# Antibody Fv variants against adaptor related protein complex 1 subunit sigma 3

The target was adaptor related protein complex 1 subunit sigma 3, from Euteleostomi.

Target sequence: MIHFILLFSRQGKLRLQKWYTTLPDKERKKITREIVQTILARNQKMSSFVDWKDLKLVYKRCMLVYIFAVQ

Starting Fv, numbered sequentially along each chain: VH: QVQLQQSGPRLVRPSQTLSLTCAISGDVSINSVQILSWIRQSPSRGLEWLGRTYYEVPGSDDYAVSVKSRITVNPDTSRNQFTLQLNSVTPEDTALYYCARTIIDLAGGMNPKEYWGQGTLVTVSS VL: QSALTQPASVSGSPGQSITISCTGTSSNIGKYDEVSWYQQHPDKAPKVLLYEVSKRPSGVSSRFSGSKSGNTASLTISGLQAEDQADYHCSSGTDNDLIVFGGGTKLTVL

Backbone model:
């Protein structure tokens, strides 16, 4: 199940967010910030999969960073 | 079919504001990202990317350093169009101006499709 | 001057292969795979030939290929045809998420 999709720039600027779970805006902002920081800190040679809490993040790094969070 | 139709003045006096409009048509999937851009072309400088905004993403503007102090790209979703505003123009701003739209379908393998307007030749002179 | 350096002109005969270079820096071409190539015929808007260094949009001939080594990207046109006579432009993303273009290359088919 997809929990959310995030799209952001290489500078960390959020370009799109789509949430498939109901969460308060404050919690969504916290999750987004943590994931953006985690993904942008990774080496380009690392795998396109990251375990984050109880979710698995599948991402693609191009001009934009695409993140699909699945359980 | 996606199409971009440009409009705006062809002659602008120095120190005035250049305003161009790009009308957008054609259906896109609800799961698409849209990037709205302006590019200009002159014999002396070739192609020059001016800036972009992301459709329905407030504060998503990025502008070229050379024009950042003078430029605004404004989407108008209610009219299916977006505009370029360039303040305080000089003869150095004389160019052929293009709008462009990049569509990325998140459900369709994320392959971008890029469409360009027909171009508007703008002359800046007294 | 243009942020990316291209030769001003290149020529070739029908059926030959030619290569157009696009040289930038470690802050644009050398850092990310965000190179695009455009074909522009006279009095027409540019058309995307390649994106992300080597990827072709649908409808673009496989005669067009792209590569990158260090700070230099290359467009190769194989099986050169008269219709390929046009201007060719490269672009790259930068560290600040901006886009810069090369000066353009005029291809003449002899």
């Amino acid at each position: 199940m997809i929990h959310f999709i995030l799209l952001f720039s290489r500078q960390g600027k959020l370009r799109l967010q789509k949430w498939y779970t109901t969460l308060p805006d404050k919690e969504r902002k916290k999750i987004t910030r943590e994931i953006v920081q985690t993904i942008l800190a990774r080496n380009q040679k690392m795998s396109s999969f990251v375990d984050w809490k109880d979710l698995k993040l599948v991402y693609k790094r191009c001009m934009l960073v695409y993140i699909f969070a699945v359980q | 079919q996606v199409q971009l139709q440009q409009s705006g003045p062809r002659l602008v006096r120095p120190s005035q504001t250049l305003s161009l409009t790009c009308a957008i048509s054609g259906d896109v999937s609800i799961n698409s990202v849209q990037i709205l851009s302006w590019i200009r072309q002159s014999p002396s400088r070739g192609l020059e990317w001016l800036g972009r905004t992301y459709y329905e993403v407030p504060g998503s503007d990025d502008y070229a350093v050379s024009v950042k102090s003078r430029i605004t790209v404004n989407p108008d979703t209610s009219r299916n169009q977006f505009t370029l505003q360039l303040n305080s123009v000089t003869p150095e701003d004389t160019a052929l101006y293009y709008c462009a739209r990049t569509i990325i379908d998140l459900a369709g393998g994320m392959n971008p499709k890029e469409y360009w307007g027909q171009g508007t030749l703008v002359t800046v002179s007294s | 001057q243009s942020a990316l350096t291209q030769p001003a002109s290149v020529s070739g005969s029908p059926g030959q292969s030619i290569t157009i270079s696009c040289t930038g820096t470690s802050s644009n071409i050398g850092k990310y795979d965000e190179v695009s190539w455009y074909q522009q015929h006279p009095d027409k808007a540019p058309k995307v030939l390649l994106y992300e260094v080597s990827k072709r949009p649908s409808g673009v001939s496989s005669r067009f290929s792209g590569s990158k080594s260090g700070n230099t990207a290359s467009l190769t046109i194989s099986g050169l045809q008269a219709e390929d006579q046009a201007d060719y432009h490269c672009s790259s993303g930068t560290d600040n998420d901006l886009i810069v273009f090369g000066g353009g290359t005029k291809l003449t088919v002899l």

All structures and binding outcomes described here were computed rather than measured.

## Round 1: heavy N31E / light D95Q

Heavy N31 grazed target K18, and light D95 hydrogen-bonded through its backbone to target Q11. With both substitutions swapped in, the binder was predicted to bind much like the starting design, which remained the parent.

Heavy E31 formed a salt bridge with target K18 and light Q95 kept the backbone bond, while heavy D61 lost its bond to target K13. The gain and loss may have cancelled.

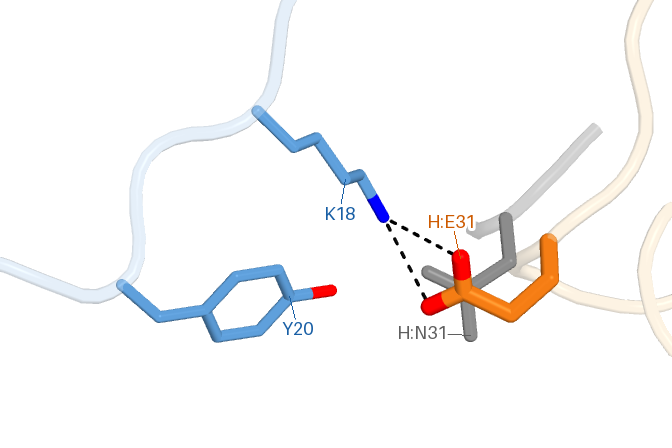
Heavy N31E near target K18 and Y20, with the old side chain gray, the new one orange and target residues blue. Each close-up shows one of several predicted models, with close polar atoms joined by dashes; the text counts only contacts that most of the models share.

## Round 2: light D97E/L98H

In CDR-L3, light D97 formed a salt bridge with target R15, while light L98 had no lasting contact. Our model suggested that D97E/L98H enhanced recognition of the target, and the variant became the parent.

Light E97 traded that bridge for hydrogen bonds to target S9 and the backbone of R10 and Q11. Elsewhere, heavy R52 no longer sat near the like-charged target R15, and heavy D61 lost its bond to target K13. Light H98 made no stable contact, so glutamate's longer reach was the likelier cause, though it was not tested alone.

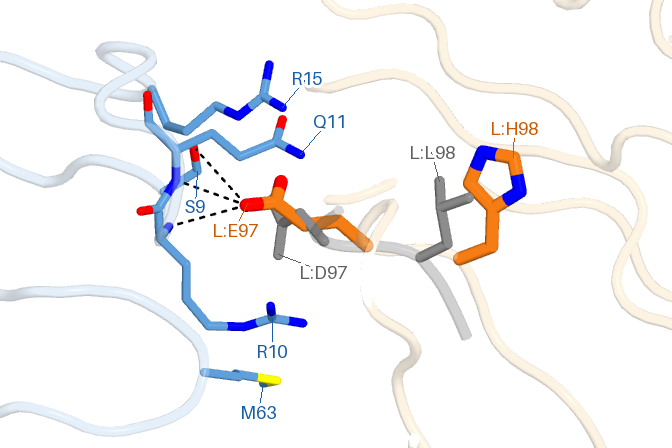
Light D97E/L98H with target S9, R10, Q11, R15 and M63.

## Round 3: heavy I30V / light E34Q

Heavy I30 brushed target K18, while light E34 paired with target R10 and rested against M63. The substitutions seemed to diminish predicted affinity sharply, and the parent was kept.

The variant could not be placed reliably on the target. Glutamine has glutamate's size without its charge, so loss of the salt bridge was a plausible cause, although heavy I30V may have contributed.

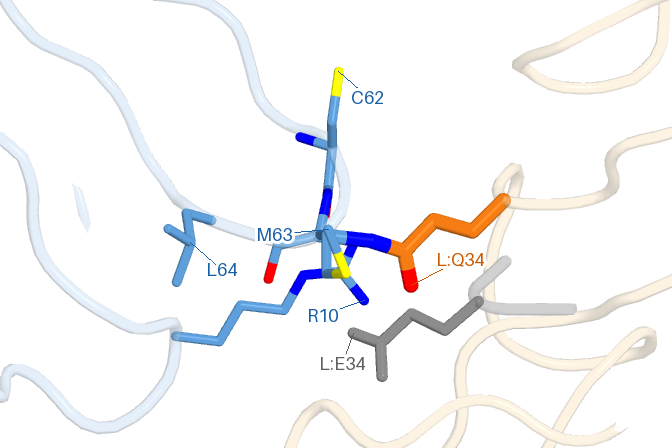
Light E34Q with target R10, C62, M63 and L64.

## Round 4: light D95Y/N96L

Light D95 made glancing contact with target R10 and Q11, and light N96 with Q11. In the prediction, D95Y/N96L left the Fv a far weaker binder, and the parent stood.

No dependable binding mode emerged, and the faint original contacts did not explain why. Two larger, more hydrophobic side chains may have distorted CDR-L3.

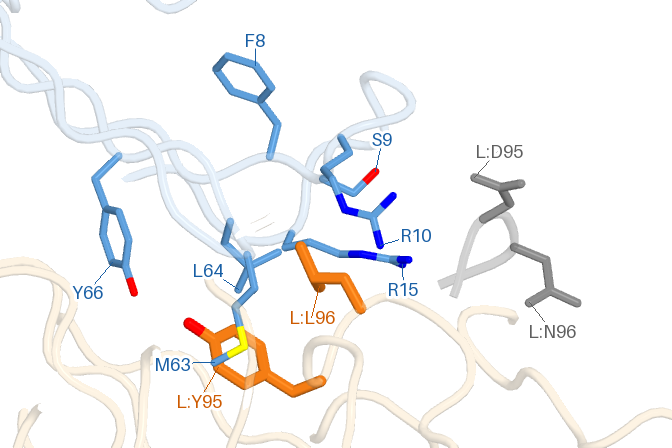
Light D95Y/N96L laid onto the parent's pose, with target residues including S9, R10 and R15.

## Round 5: heavy Y54E / light E97T

Heavy Y54 lay against target R15 and L64, and light E97 hydrogen-bonded to target S9, R10 and Q11. Once the binder was modified at both sites, its computed affinity fell steeply. Neither substitution was kept.

The arrangement of the complex was uncertain. Threonine was probably too short to replace glutamate's bonds, and the heavy chain also lost an aromatic surface, so either change could have been responsible.

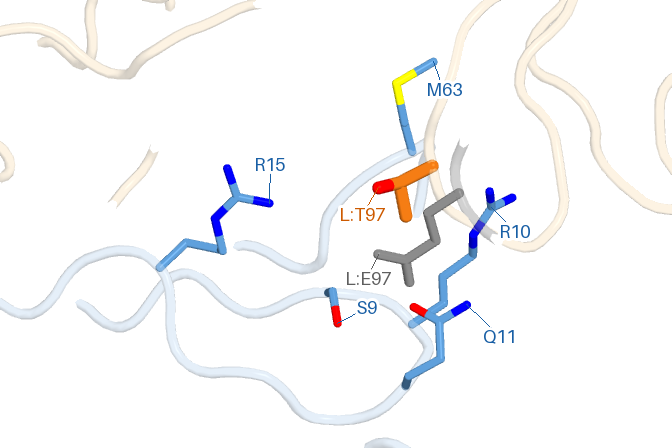
Light E97T with target S9, R10, Q11, R15 and M63.

## Round 6: heavy Y54I / light E34R

Heavy Y54 contacted target R15 and L64, and light E34 formed a salt bridge with target R10. Under this variant, interaction with the target was expected to be strongly disfavoured, and the parent stayed.

No trustworthy pose was found. An arginine facing target R10 would probably repel it, but this round could not separate that effect from the loss of the tyrosine.

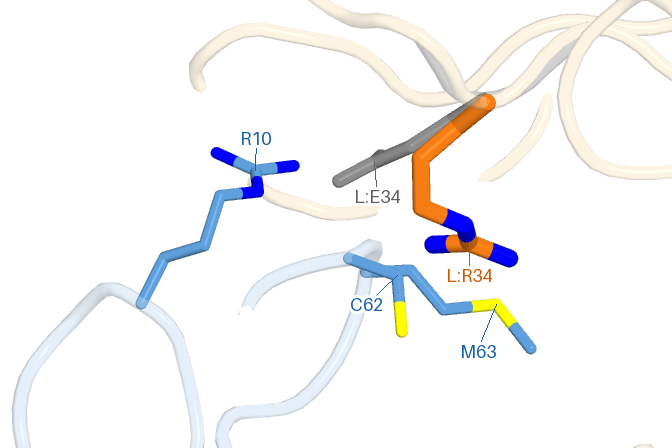
Light E34R laid onto the parent's pose, with target R10, C62 and M63.

## Round 7: light E52S

Light E52, in CDR-L2, leaned on target C62. With serine swapped in, the modelled Fv ended up binding about as well as the parent, which was retained.

Light S52 made no persistent contact, suggesting that the contact with target C62 had contributed little.

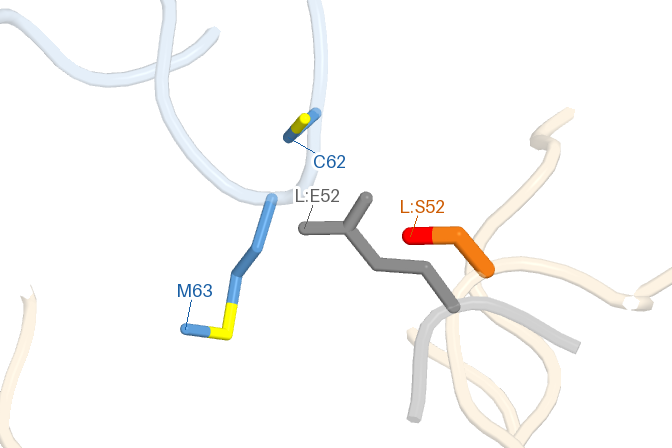
Light E52S with target C62 and M63.

## Round 8: light E34R

Light E34, the CDR-L1 partner of target R10 and M63, was now changed alone. Our model suggested that E34R severely hindered recognition of the target, and it was dropped.

The Fv had no well-defined position on the target. This substitution was therefore sufficient for a large loss, probably because it replaced a salt bridge with a bulky like charge.

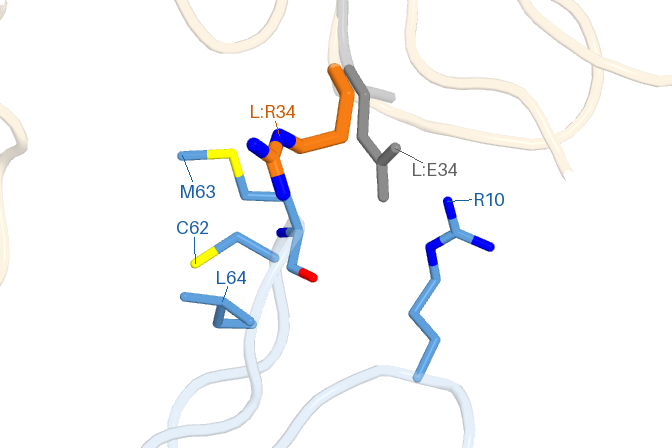
The single substitution light E34R laid onto the parent's pose, with target R10, C62, M63 and L64.

## Round 9: heavy S32T/Y54H

Heavy S32 skimmed target L16, and heavy Y54 sat against target R15 and L64. S32T/Y54H seemed to leave predicted affinity about intact, and the parent was unchanged.

The pose shifted, with heavy H54 meeting target L7 and heavy T32 holding no contact. Heavy V33 moved from target L7 and L16 to Y66 and F68, and heavy N31 reached target I2. The new packing may have offset what was lost.

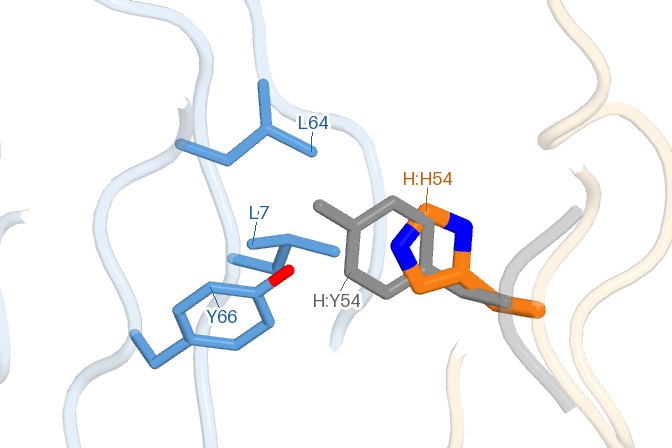
Heavy Y54H with target L7, L64 and Y66, the parent laid onto the new pose.

## Round 10: light E34D/T94W

Both residues held target R10, light E34 by a salt bridge and light T94 by a backbone hydrogen bond. E34D/T94W left the Fv a much weaker binder in the model and was not carried forward.

No reliable complex was obtained. Aspartate kept the charge but may have fallen short of the arginine, or tryptophan may have crowded the site.

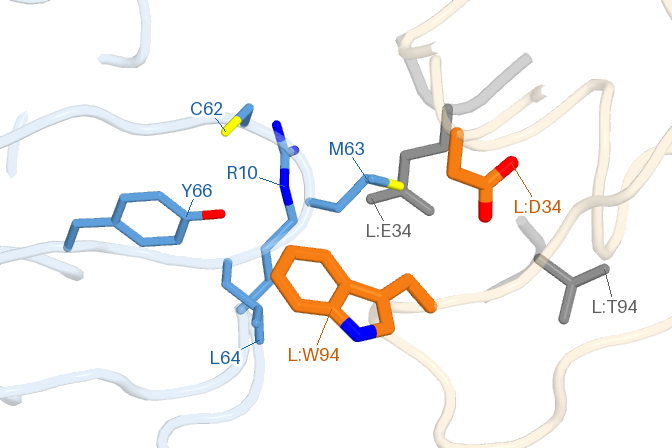
Light E34D/T94W with target R10, C62, M63, L64 and Y66.

## Round 11: heavy N31Y

Heavy N31, in CDR-H1, rested against target K18. When the binder was modified through N31Y, its predicted affinity rose greatly, making this variant the parent.

In a shifted pose, heavy Y31 packed against target I2 and Y20, and the backbones of heavy I30 and S32 gained hydrogen bonds to target Y20 and K18, respectively. Heavy V33 left target L7, and light Y32 and E97 lost hydrogen bonds to target R10 and S9. The ring probably anchored CDR-H1 on a hydrophobic patch, outweighing those losses.

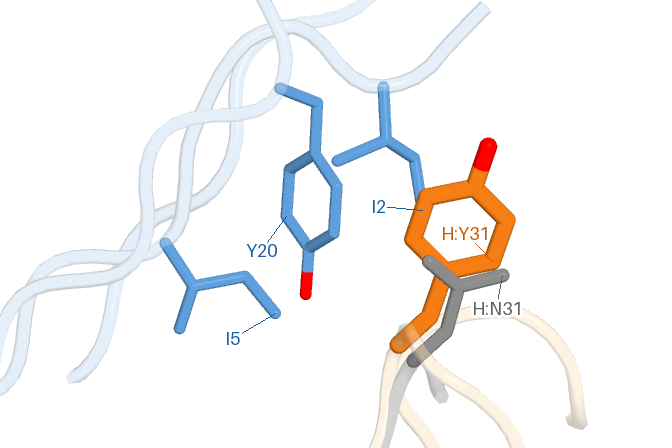
Heavy N31Y with target I2, I5 and Y20, the previous parent laid onto the new pose.

## Round 12: heavy V33M/D61G

Heavy V33 contacted target L16, while heavy D61 only just reached target R15. Under V33M/D61G, interaction with the target was predicted to be favoured, and both substitutions passed into the parent.

Heavy M33 spread across target I5, L7, L16, Y66 and F68, and heavy G61 had no regular partner. In CDR-H3, heavy L106 moved from target I5 to V58, and heavy M110 gained target V58 and Y59. Long, flexible methionine likely filled this hydrophobic strand surface better than valine, though its effect was not isolated.

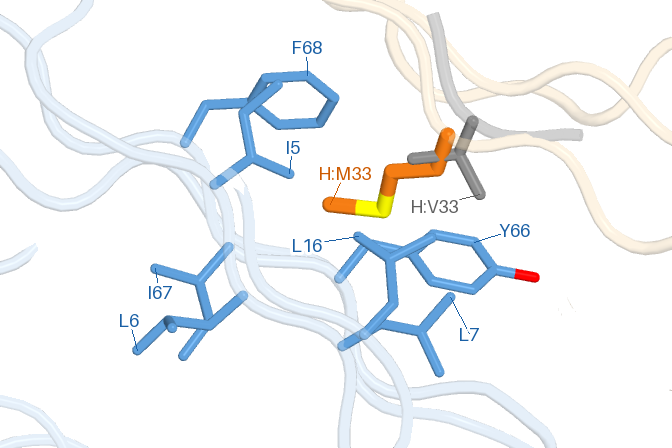
Heavy V33M with target residues including I5, L7, L16, Y66 and F68.

## Round 13: heavy Y31V/M110V

Heavy Y31 lay on target I2 and Y20. Heavy M110 covered target V58, Y59, K60 and F68, with a backbone hydrogen bond to K60. With valine swapped in at both sites, the Fv ended up a far weaker predicted binder, so the parent remained.

The pose shifted, leaving heavy V31 scarcely touching target Y20 and heavy V110 against target Y66. Heavy I30 and S32 lost their backbone bonds to the target. Valine was probably too small at one or both sites.

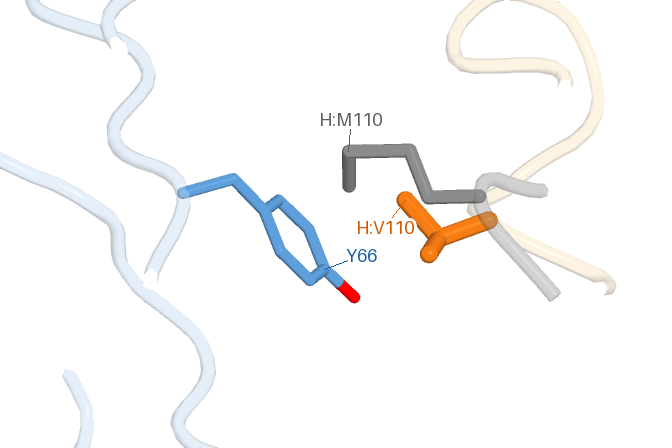
Heavy M110V with target Y66, the parent laid onto the new pose.

## Round 14: heavy P112S / light D95E

Heavy P112 grazed target K60, and the backbone of light D95 bonded to target R10. Our model suggested that the pair hindered recognition of the target, and neither was kept.

Light E95 preserved the backbone bond, while heavy S112 made no lasting contact. Light E97 switched its salt bridge from target R10 to R15, and heavy M33 lost target L16, although some packing was gained elsewhere. These rearrangements, or a looser CDR-H3 without proline, may have explained the decline.

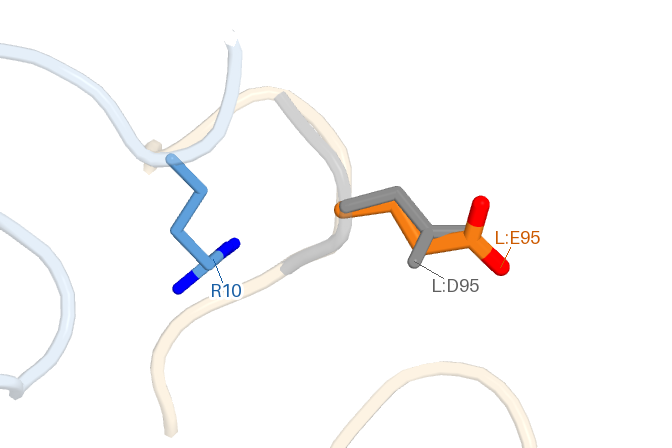
Light D95E with target R10.

## Round 15: heavy I104L / light E97K

Heavy I104 packed against target Y66 and F68. Light E97 bound both the side chain and backbone of target R10 and touched M63. The substitutions seemed to diminish computed affinity greatly, and the parent was retained.

The model could not settle on a complex. Repulsion between lysine and target R10 was the likeliest cause, but leucine's different branching could also have mattered.

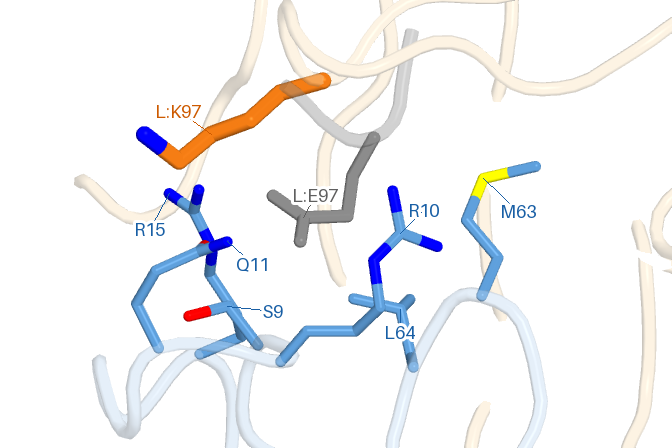
Light E97K laid onto the parent's pose, with target residues including R10, R15 and M63.

## Round 16: heavy S32F

Heavy S32 hydrogen-bonded to target K18 through its backbone. S32F was predicted to leave the Fv a much weaker binder and was set aside.

Heavy F32 kept that bond and added no packing. Light E34 lost its hydrogen bond to the backbone of target M63, and light I99 lost contact with the same residue, while light E52 and E97 gained contacts with target C62 and R15. Local contacts did not explain the large loss, so the ring may have acted indirectly.

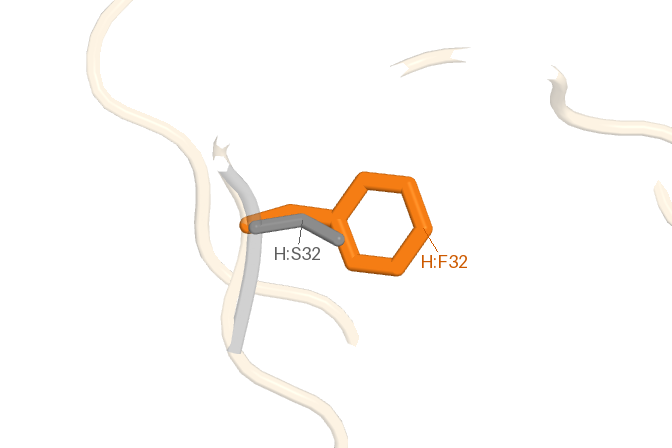
Heavy S32F, with no target residue close enough to be drawn.

## Round 17: heavy I30E

The backbone of heavy I30 hydrogen-bonded to target K18 and Y20. With the binder modified through I30E, its predicted affinity fell, and the parent stood.

Heavy E30 kept both bonds and also rested against target Y20, so the contacts offered no clear explanation.

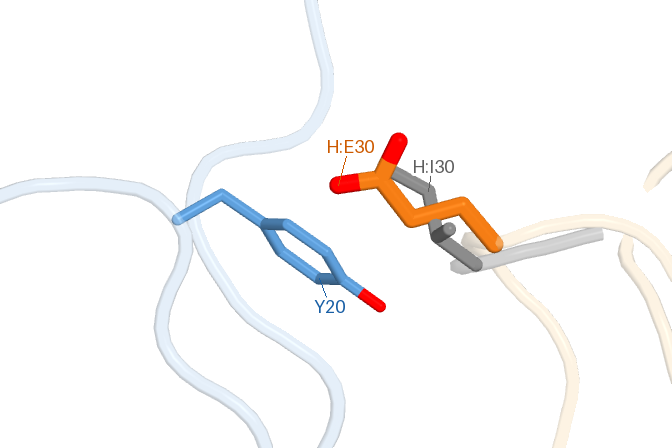
Heavy I30E with target Y20.

## Best design

The top-ranked variant was that of round 12, carrying heavy N31Y/V33M/D61G and light D97E/L98H. It was predicted to bind far better than the starting design, with a confidently modelled interface.

Sequence: VH: QVQLQQSGPRLVRPSQTLSLTCAISGDVSIYSMQILSWIRQSPSRGLEWLGRTYYEVPGSGDYAVSVKSRITVNPDTSRNQFTLQLNSVTPEDTALYYCARTIIDLAGGMNPKEYWGQGTLVTVSS VL: QSALTQPASVSGSPGQSITISCTGTSSNIGKYDEVSWYQQHPDKAPKVLLYEVSKRPSGVSSRFSGSKSGNTASLTISGLQAEDQADYHCSSGTDNEHIVFGGGTKLTVL

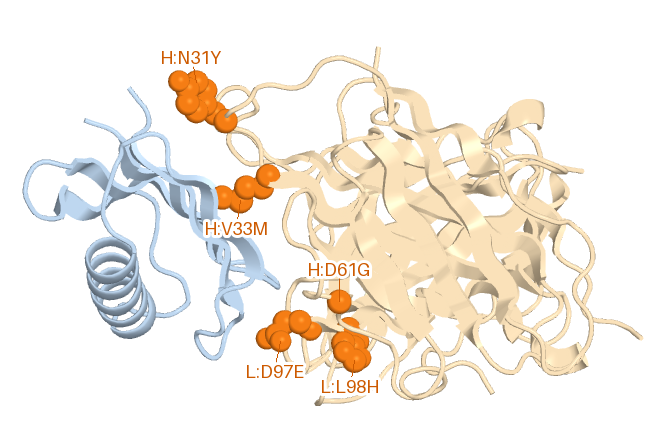
The whole final complex, with the target pale blue, the binder pale orange and side chains that differ from the start as orange spheres.

## What the predictions favoured

On the light chain, the predictions favoured glutamates at 34 and 97, both pairing with target R10, supported by backbone bonds from light T94 and D95. Every variant that replaced either glutamate fared far worse, although only light E34R was tested alone.

On the heavy chain, they favoured an aromatic residue at 31 against target I2 and Y20, and a long hydrophobic residue at 33 across the target's strands. Heavy I104, L106 and M110 extended that packing around target F68, while the CDR-H1 backbone bonded to target K18 and Y20. Light E52S and heavy S32T/Y54H were tolerated in an earlier parent.

The predictions argued against positive charge near target R10, a bulky ring at heavy 32 and glutamate at heavy 30. On the less certain evidence of paired substitutions, they also disfavoured large hydrophobic residues at light 94 to 96, removing the ring at heavy 54, and shrinking heavy 31 and 110.